# Seminar: a nanobody on the target PqqD

The target is bacterial PqqD, pyrroloquinoline quinone biosynthesis protein D.

Target sequence: MLNKKLKLSPSVLKRFEPSVGYCFYNARNKACINTDYTSGTIVAALDGTLSVKEVLDILLENNKDVSSETLKEKLVNIFETLLKEEFLDEID

Starting nanobody: QVQLQESGGGLVQAGGSLRLSCAASGSTSSIDAMGWYRQAPGKEREFVAGITRSGSTNYADSVKGRFTISRDNDTVYLQMNSLKPEDTAVYYCAAGRKLPGGLIGLYKYWGQGTQVTVSS

Computed backbone of the complex, before any changes:
Amino acid sequence: MLNKKLKLSPSVLKRFEPSVGYCFYNARNKACINTDYTSGTIVAALDGTLSVKEVLDILLENNKDVSSETLKEKLVNIFETLLKEEFLDEID
Amino acid sequence: QVQLQESGGGLVQAGGSLRLSCAASGSTSSIDAMGWYRQAPGKEREFVAGITRSGSTNYADSVKGRFTISRDNDTVYLQMNSLKPEDTAVYYCAAGRKLPGGLIGLYKYWGQGTQVTVSS
Repeated sequence: MLNKKLKLSPSVLKRFEPSVGYCFYNARNKACINTDYTSGTIVAALDGTLSVKEVLDILLENNKDVSSETLKEKLVNIFETLLKEEFLDEID
Repeated sequence: QVQLQESGGGLVQAGGSLRLSCAASGSTSSIDAMGWYRQAPGKEREFVAGITRSGSTNYADSVKGRFTISRDNDTVYLQMNSLKPEDTAVYYCAAGRKLPGGLIGLYKYWGQGTQVTVSS
């Protein structure tokens, strides 16, 4: 997981709702995912230029009060779910 | 398999009220999140309101204070008050599972939709 580069699938439409967070609609499979603001901002910015490790390192630099293992576990779970549901593509 | 059946749509004058219902049937034990989306002609499907089995609710900004979502087991209701012409759309019931962390819900089951038309 950590050495992978991920991007939001072209089939996914994103919309920010201030009182909800992000909504992602996947036109390929008609699935919708709602996220909180923080998780949605991370996912919406995935363009394949950074590895998962690099994303984690940026988040740890900006959130020094959070343990690296807790943040890593959360991030990996989010990305695995989004890959399984085809919201993200892996760049090779 | 989960089937969703909406009811309660119709034509109403601006300022009026409607109540939508959606009943889930089939293999409903995996359902945690239920909610409503809407789609006006030529527009993308947009989130309206959602509710979990624990009773946690959320609303799109455009309906907050006017719409109330409620739930009784596998049936969800949307009380729509102070309706505006901009609320005109097909309203779809949605159901899915709760996701961990910052992912709030995954909606994979959809009803056929019920039309709501708000005239001036």

The structures and the effects of the changes were all computed from modelled interfaces; none was measured in an experiment.

## CDR3 along the target's Asn34 strand

The first step was Gly105→Arg, in the binder's CDR3. Gly105 made a backbone-to-backbone hydrogen bond with the target's Asn34, on a strand, and had no side chain to offer beyond that. The change was predicted to be beneficial, so Arg105 was carried forward. The backbone bond to Asn34 remained, and nearby the binder's Phe47 now touched Asn34 while Pro100 touched Asn77. Arg105's own side chain showed no listed contact, so the contacts don't fully explain the gain.

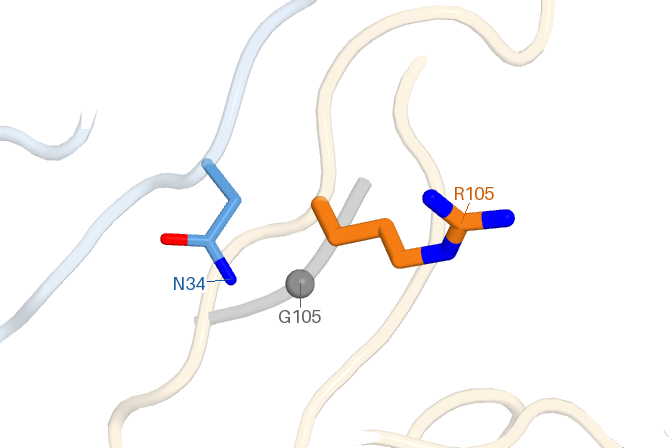
Gly105→Arg beside the target's Asn34, with the old side chain in gray, the new one in orange and the target in blue. The close-ups each come from a single predicted structure, whose polar contacts are dashed; the description keeps to bonds found in a majority of the models.

The next step joined Leu99→Val + Ile104→Leu, both in CDR3. Leu99 lay against Ile78 and Thr81 on a target helix; Ile104 sat among Thr35, Ser39 and Ile78. The pair was predicted to bind worse, and the running best stayed as it was. Val99 kept Thr81 but lost Ile78, perhaps because valine is shorter. Leu104 touched Ile33, Thr35 and Ile78, but no longer Ser39. The binder's Leu103 also lost its backbone bond with Asp36. The two changes can't be separated here.

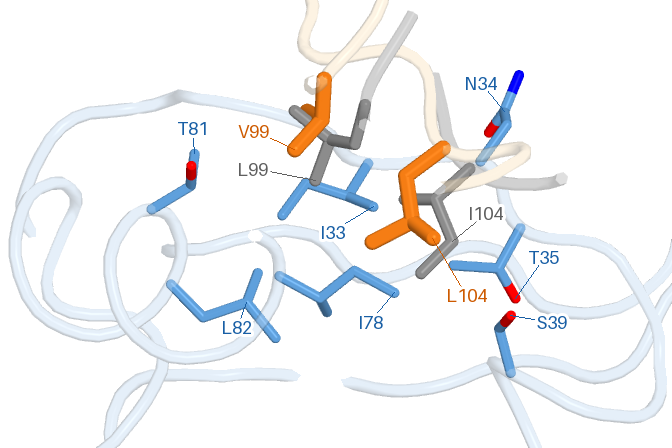
Leu99→Val and Ile104→Leu, with the target's Ile33, Asn34, Thr35, Ser39, Ile78, Thr81 and Leu82.

## From CDR2 to the base of CDR3

Then came Asn58→Asp + Tyr107→Ala. Asn58, in CDR2, lay against the target's Val20, while Tyr107, late in CDR3, made a backbone-to-backbone hydrogen bond with Cys32. Predicted affinity was far lower, and neither change was kept. The model gave no placement firm enough to read new contacts from. One possible reason is that Asp58 would bring a negative charge up to nonpolar Val20, but the loss of the Tyr107 ring could matter just as much.

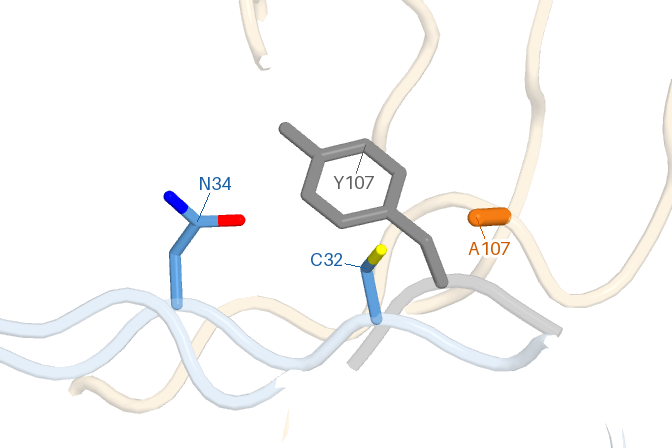
Tyr107→Ala near the target's Cys32 and Asn34.

The following step was Leu103→Tyr + Leu106→Trp. Leu103 bonded backbone to backbone with Asp36 in a target loop and also rested against it. Leu106 sat between Ile33, on a strand, and Glu85, on a helix. This double change was expected to be a much weaker binder, and the running best was unchanged. No reliable new contacts could be read. Both replacements are bulkier than leucine, so crowding is a fair guess, though the step doesn't say at which position.

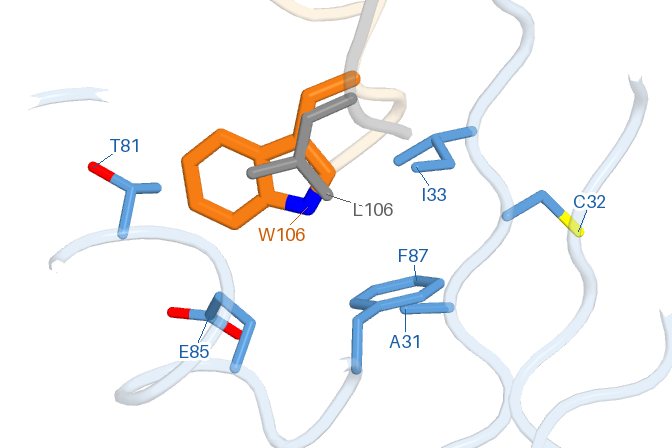
Leu106→Trp, with the target's Ala31, Cys32, Ile33, Thr81, Glu85 and Phe87.

Next, Ile104→Arg + Leu106→Val. Ile104 was still touching Thr35, Ser39 and Ile78, and Leu106 still touched Ile33 and Glu85. The combination was predicted to be strongly deleterious and was dropped. The side chain of Arg104 found a hydrogen bond to the backbone of Val20 and lay near Thr35 and Asp36, but left Ile78. Val106 held on to Ile33 and let go of Glu85. Trading a nonpolar side chain for a charged one at 104 probably cost favorable contact with Ile78, yet the shorter Val106 may share the blame.

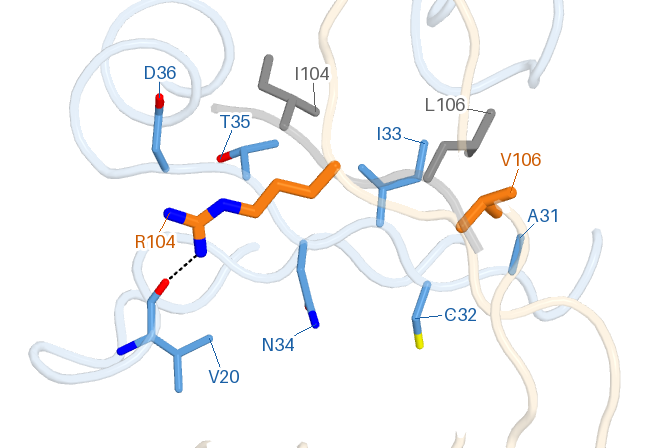
Ile104→Arg and Leu106→Val, with the target's Val20, Ala31, Cys32, Ile33, Asn34, Thr35 and Asp36.

The step after that was Arg97→Gln + Tyr107→Phe. Arg97, at the start of CDR3, only grazed Thr81 on the target helix, and Tyr107 had its backbone bond with Cys32. The pair was predicted to bind much worse, so the running best stood. Gln97 had no lasting contact with the target. Phe107 kept the backbone bond and also touched Asn34, while Leu103 lost its backbone bond with Asp36. The first change removes a positive charge and the second a hydroxyl; either loss could contribute.

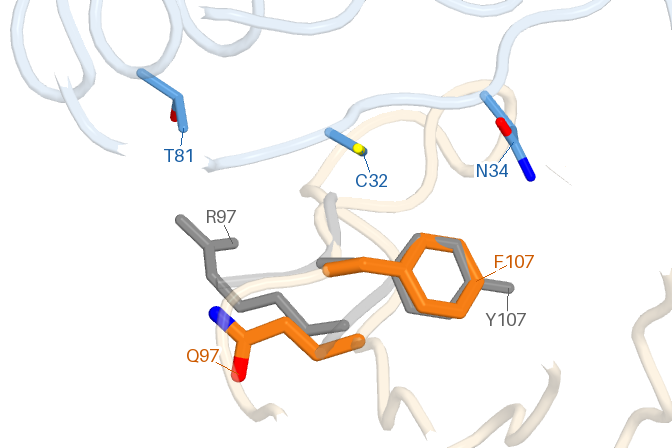
Arg97→Gln and Tyr107→Phe, with the target's Cys32, Asn34 and Thr81.

Asn58→Pro + Leu106→Ala came next. Asn58 touched Val20, and Leu106 filled the space by Ile33 and Glu85. Here too the design was expected to be a far weaker binder, and it was not carried forward. The modelled placement was too uncertain to list contacts. Alanine has much less nonpolar surface than leucine to set against Ile33, a likely loss, but proline at 58 may have done harm of its own.

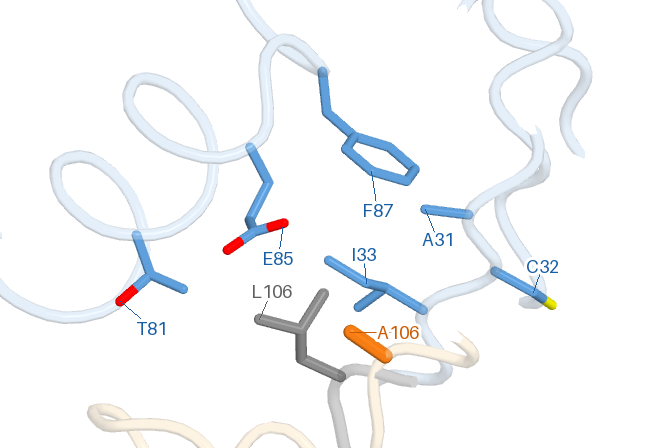
Leu106→Ala, with the target's Ala31, Cys32, Ile33, Thr81, Glu85 and Phe87.

## The rim of CDR2

Now a single change, Thr52→Ser, in CDR2. Thr52 had no stable contact with the target. The change was predicted to be neutral, and the running best kept its threonine. Ser52 had no stable contact either. That fits: the two side chains are both small and carry a hydroxyl, and here neither meets the target.

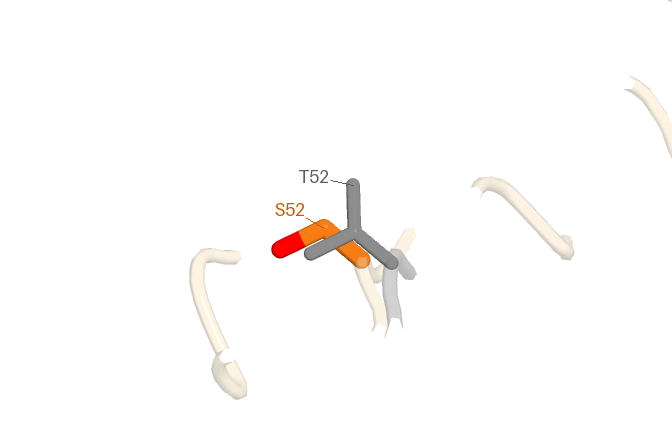
Thr52→Ser, with no target residue close enough to be drawn.

## Both ends of CDR3, facing the helix and the strand

Back in CDR3, the step was Arg97→Gln + Arg105→Gly. Arg97 just reached Thr81, and Arg105 held the backbone-to-backbone bond with Asn34. Predicted affinity dropped a long way, and both arginines stayed. No dependable contacts came out of the model. The step removes two positive charges at once, which may weaken attraction to an acidic target surface, but it can't say which arginine counted more.

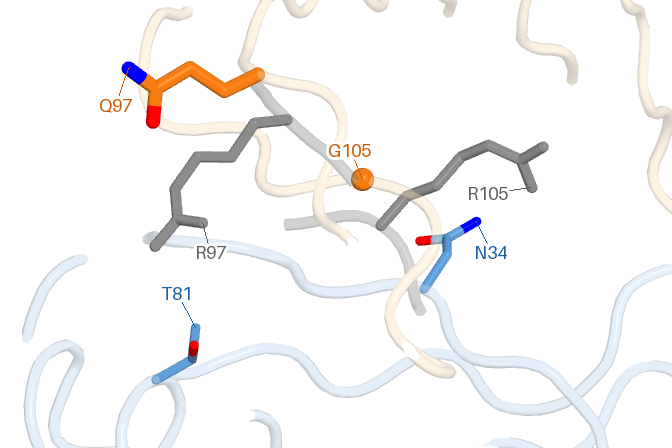
Arg97→Gln and Arg105→Gly, with the target's Asn34 and Thr81.

Then Lys98→Val + Lys108→Leu. Lys98 had no steady target contact. Lys108, near the end of CDR3, lay against Glu85 and formed a salt bridge with it. The pair was predicted to be strongly beneficial, and both changes joined the running best. Val98 still had no steady contact, and Leu108 rested against Glu85 without the salt bridge. Elsewhere, the backbone of the binder's Asp61 gained a hydrogen bond to Glu17, while Tyr37 lost one to Asn34. Perhaps an uncharged side chain is easier to bury than a lysine. Still, the two changes were never tested apart, so the credit is shared.

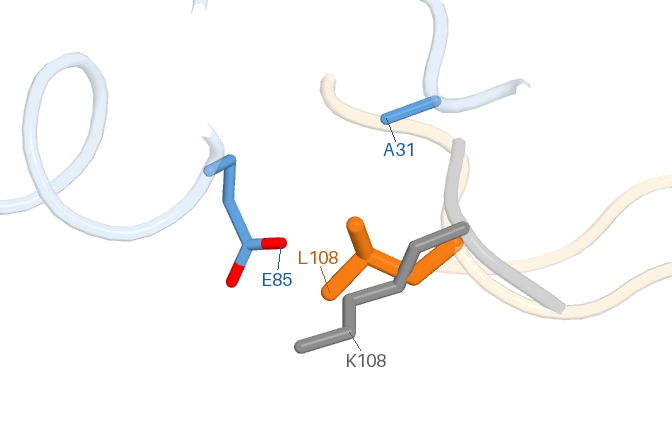
Lys108→Leu beside the target's Ala31 and Glu85.

From this new running best came Leu99→Trp + Arg105→Thr. Leu99 lay against Ile78 and Thr81, and Arg105 kept its backbone bond with Asn34. The result was predicted to be highly deleterious and was set aside. No new contacts could be trusted. Tryptophan may be too large for the space beside the helix, but threonine also took away the charge at 105, so the cause stays open.

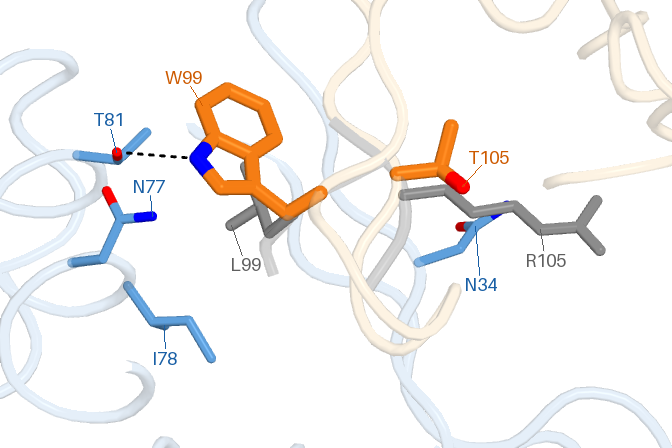
Leu99→Trp and Arg105→Thr, with the target's Asn34, Asn77, Ile78 and Thr81.

Arg105→Ser followed, on its own. The residue being replaced made the backbone-to-backbone bond with Asn34. The serine version was predicted to bind much worse, and Arg105 remained. The model offered no confident contacts for Ser105. Serine is short and uncharged, so the loss probably reflects arginine's length or charge, even though no side-chain contact was listed for it.

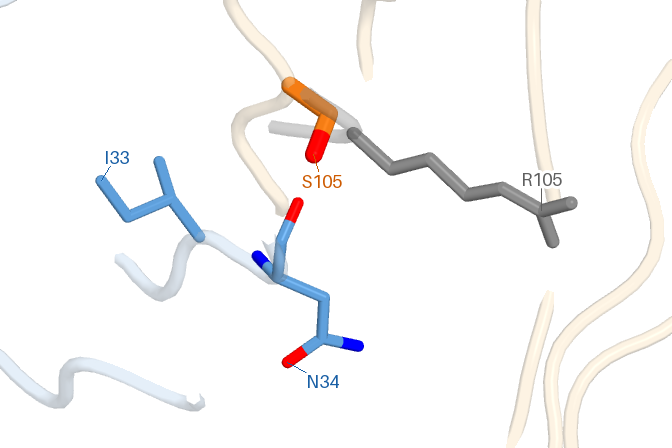
Arg105→Ser near the target's Ile33 and Asn34, with the variant laid onto the earlier design's pose.

## Around Glu85, and back to Asn34

The next step was Leu106→Tyr + Leu108→Asp. Leu106 touched Ile33 and Glu85; Leu108 touched Glu85. Together they were expected to give a much weaker binder, and both leucines were retained. The new contacts couldn't be read with any confidence. Asp108 would place one negative charge near another, Glu85, and like charges repel. Tyr106 may have hurt as well.

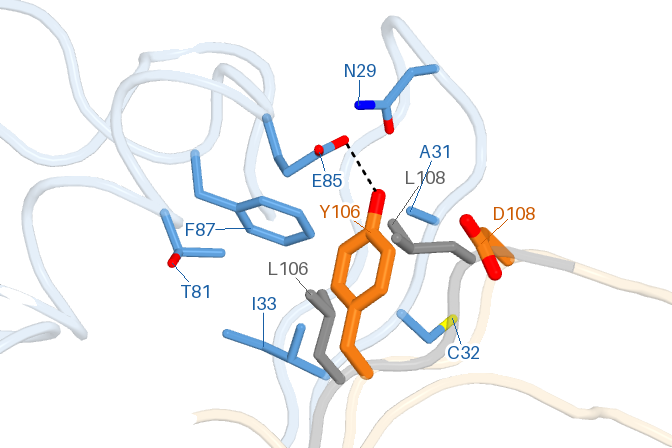
Leu106→Tyr and Leu108→Asp, with the target's Asn29, Ala31, Cys32, Ile33, Thr81, Glu85 and Phe87.

Position 105 returned with Arg105→Asn, again alone, and again replacing the residue whose backbone paired with Asn34. Predicted affinity was far lower, and the arginine stayed. Asn105 did find partners: its side chain bonded with Asp36, and its backbone with Ser39. But the backbone bond with Asn34 was gone, and the binder's Asn58 no longer touched Val20. The likely lesson is that new hydrogen bonds did not make up for a shifted loop and a lost positive charge.

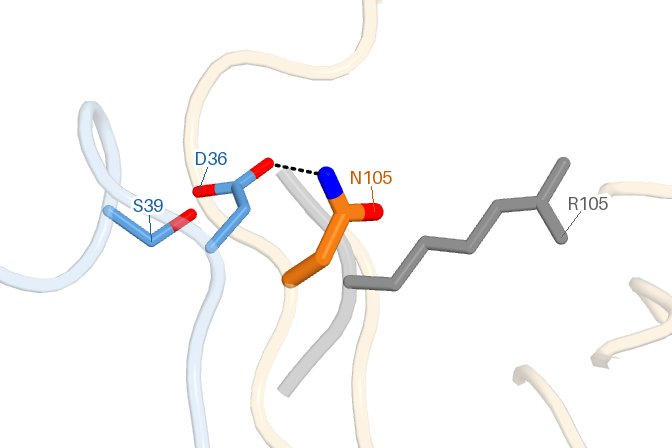
Arg105→Asn near the target's Asp36 and Ser39, with the old binder laid onto the new pose.

Arg97→Asp was next, also a single change. In the running best, Arg97 made a hydrogen bond to Thr81. The aspartate was predicted to be severely deleterious, and it was rejected. Asp97 formed a salt bridge with Lys74 and lay against Ile78, yet Glu44 lost Leu13, Asn58 lost Val20, and Asp61 lost its backbone bond to Glu17. Reversing the charge at 97 seems to have cost more than the new salt bridge returned.

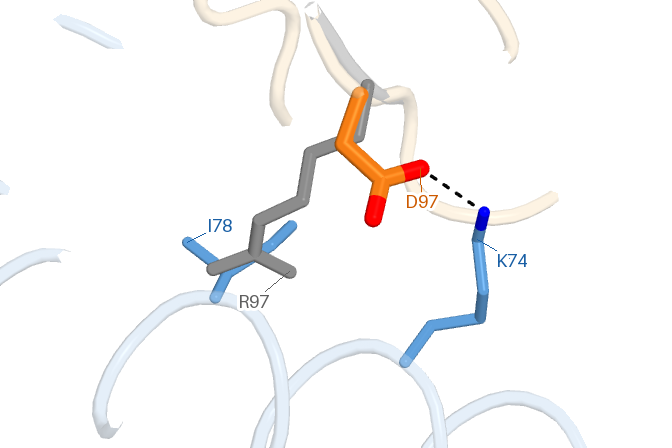
Arg97→Asp near the target's Lys74 and Ile78, with the old binder laid onto the new pose.

Then Arg105→Lys + Tyr107→Phe. Both old residues made backbone-to-backbone bonds, Arg105 with Asn34 and Tyr107 with Cys32. The pair was predicted to bind far worse, and neither was accepted. Both backbone bonds survived. Tyr37 regained its hydrogen bond to Asn34, and Asp61 lost its backbone bond to Glu17. Lysine keeps the positive charge, so charge alone may not be enough at 105, but the missing Tyr107 hydroxyl could equally be responsible. The contacts don't settle it.

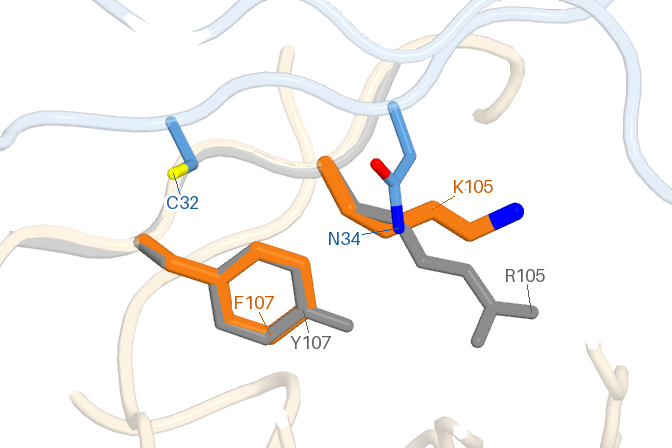
Arg105→Lys and Tyr107→Phe, with the target's Cys32 and Asn34.

## The whole interface

The overall best is therefore the starting nanobody with Gly105→Arg, Lys98→Val and Lys108→Leu, predicted to bind much better than the start.

Final design: QVQLQESGGGLVQAGGSLRLSCAASGSTSSIDAMGWYRQAPGKEREFVAGITRSGSTNYADSVKGRFTISRDNDTVYLQMNSLKPEDTAVYYCAAGRVLPGGLIRLYLYWGQGTQVTVSS

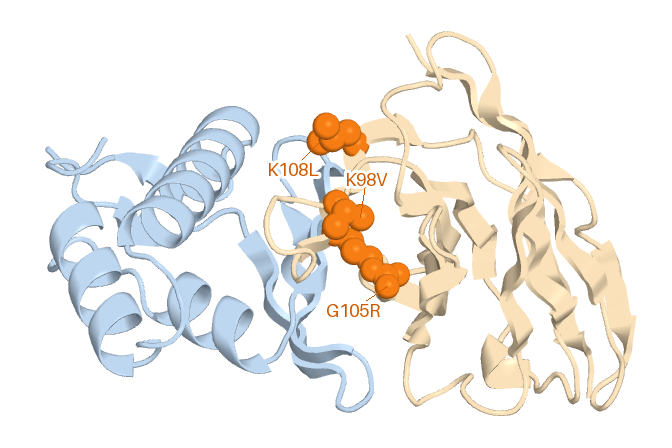
The whole final complex, with the target in pale blue, the binder in pale orange, and the side chains that differ from the start as orange spheres.

## What this target wants from a binder

The predictions favor a CDR3 that runs along the target's strand from Ala31 to Thr35 and also reaches its helix from Lys74 to Glu85.

At 99, 104 and 106, they favor keeping medium-sized nonpolar side chains, Leu, Ile and Leu, against Ile33, Ile78 and Thr81. Every replacement tried there lost ground, whether smaller, larger or charged, though always in a pair. Leu103, beside Asp36, was tested only once, also in a pair.

At 105, arginine is the clearest preference: serine and asparagine each failed alone, and glycine was worse in the first comparison. Lysine remains unresolved because it came with another change. At 97, keep arginine and avoid aspartate; glutamine did poorly, but only in company. Tyr107 is best left alone, with the same caution.

Next to Glu85, leucine at 108 looks better than lysine, with some credit possibly due to Val98. An acid there is a poor bet. In CDR2, Asn58 beside Val20 is worth keeping, while position 52 tolerates serine.

Framework residues also help to hold the interface: Tyr37, Phe47 and Trp110 around Cys32, Glu46 with Arg15, and Asp61 with Ser19. None of these was varied, so their importance is inferred from contacts alone.

Above all, a new hydrogen bond or salt bridge is not proof of a better design. Asn105 and Asp97 each gained one and were still predicted to bind far worse.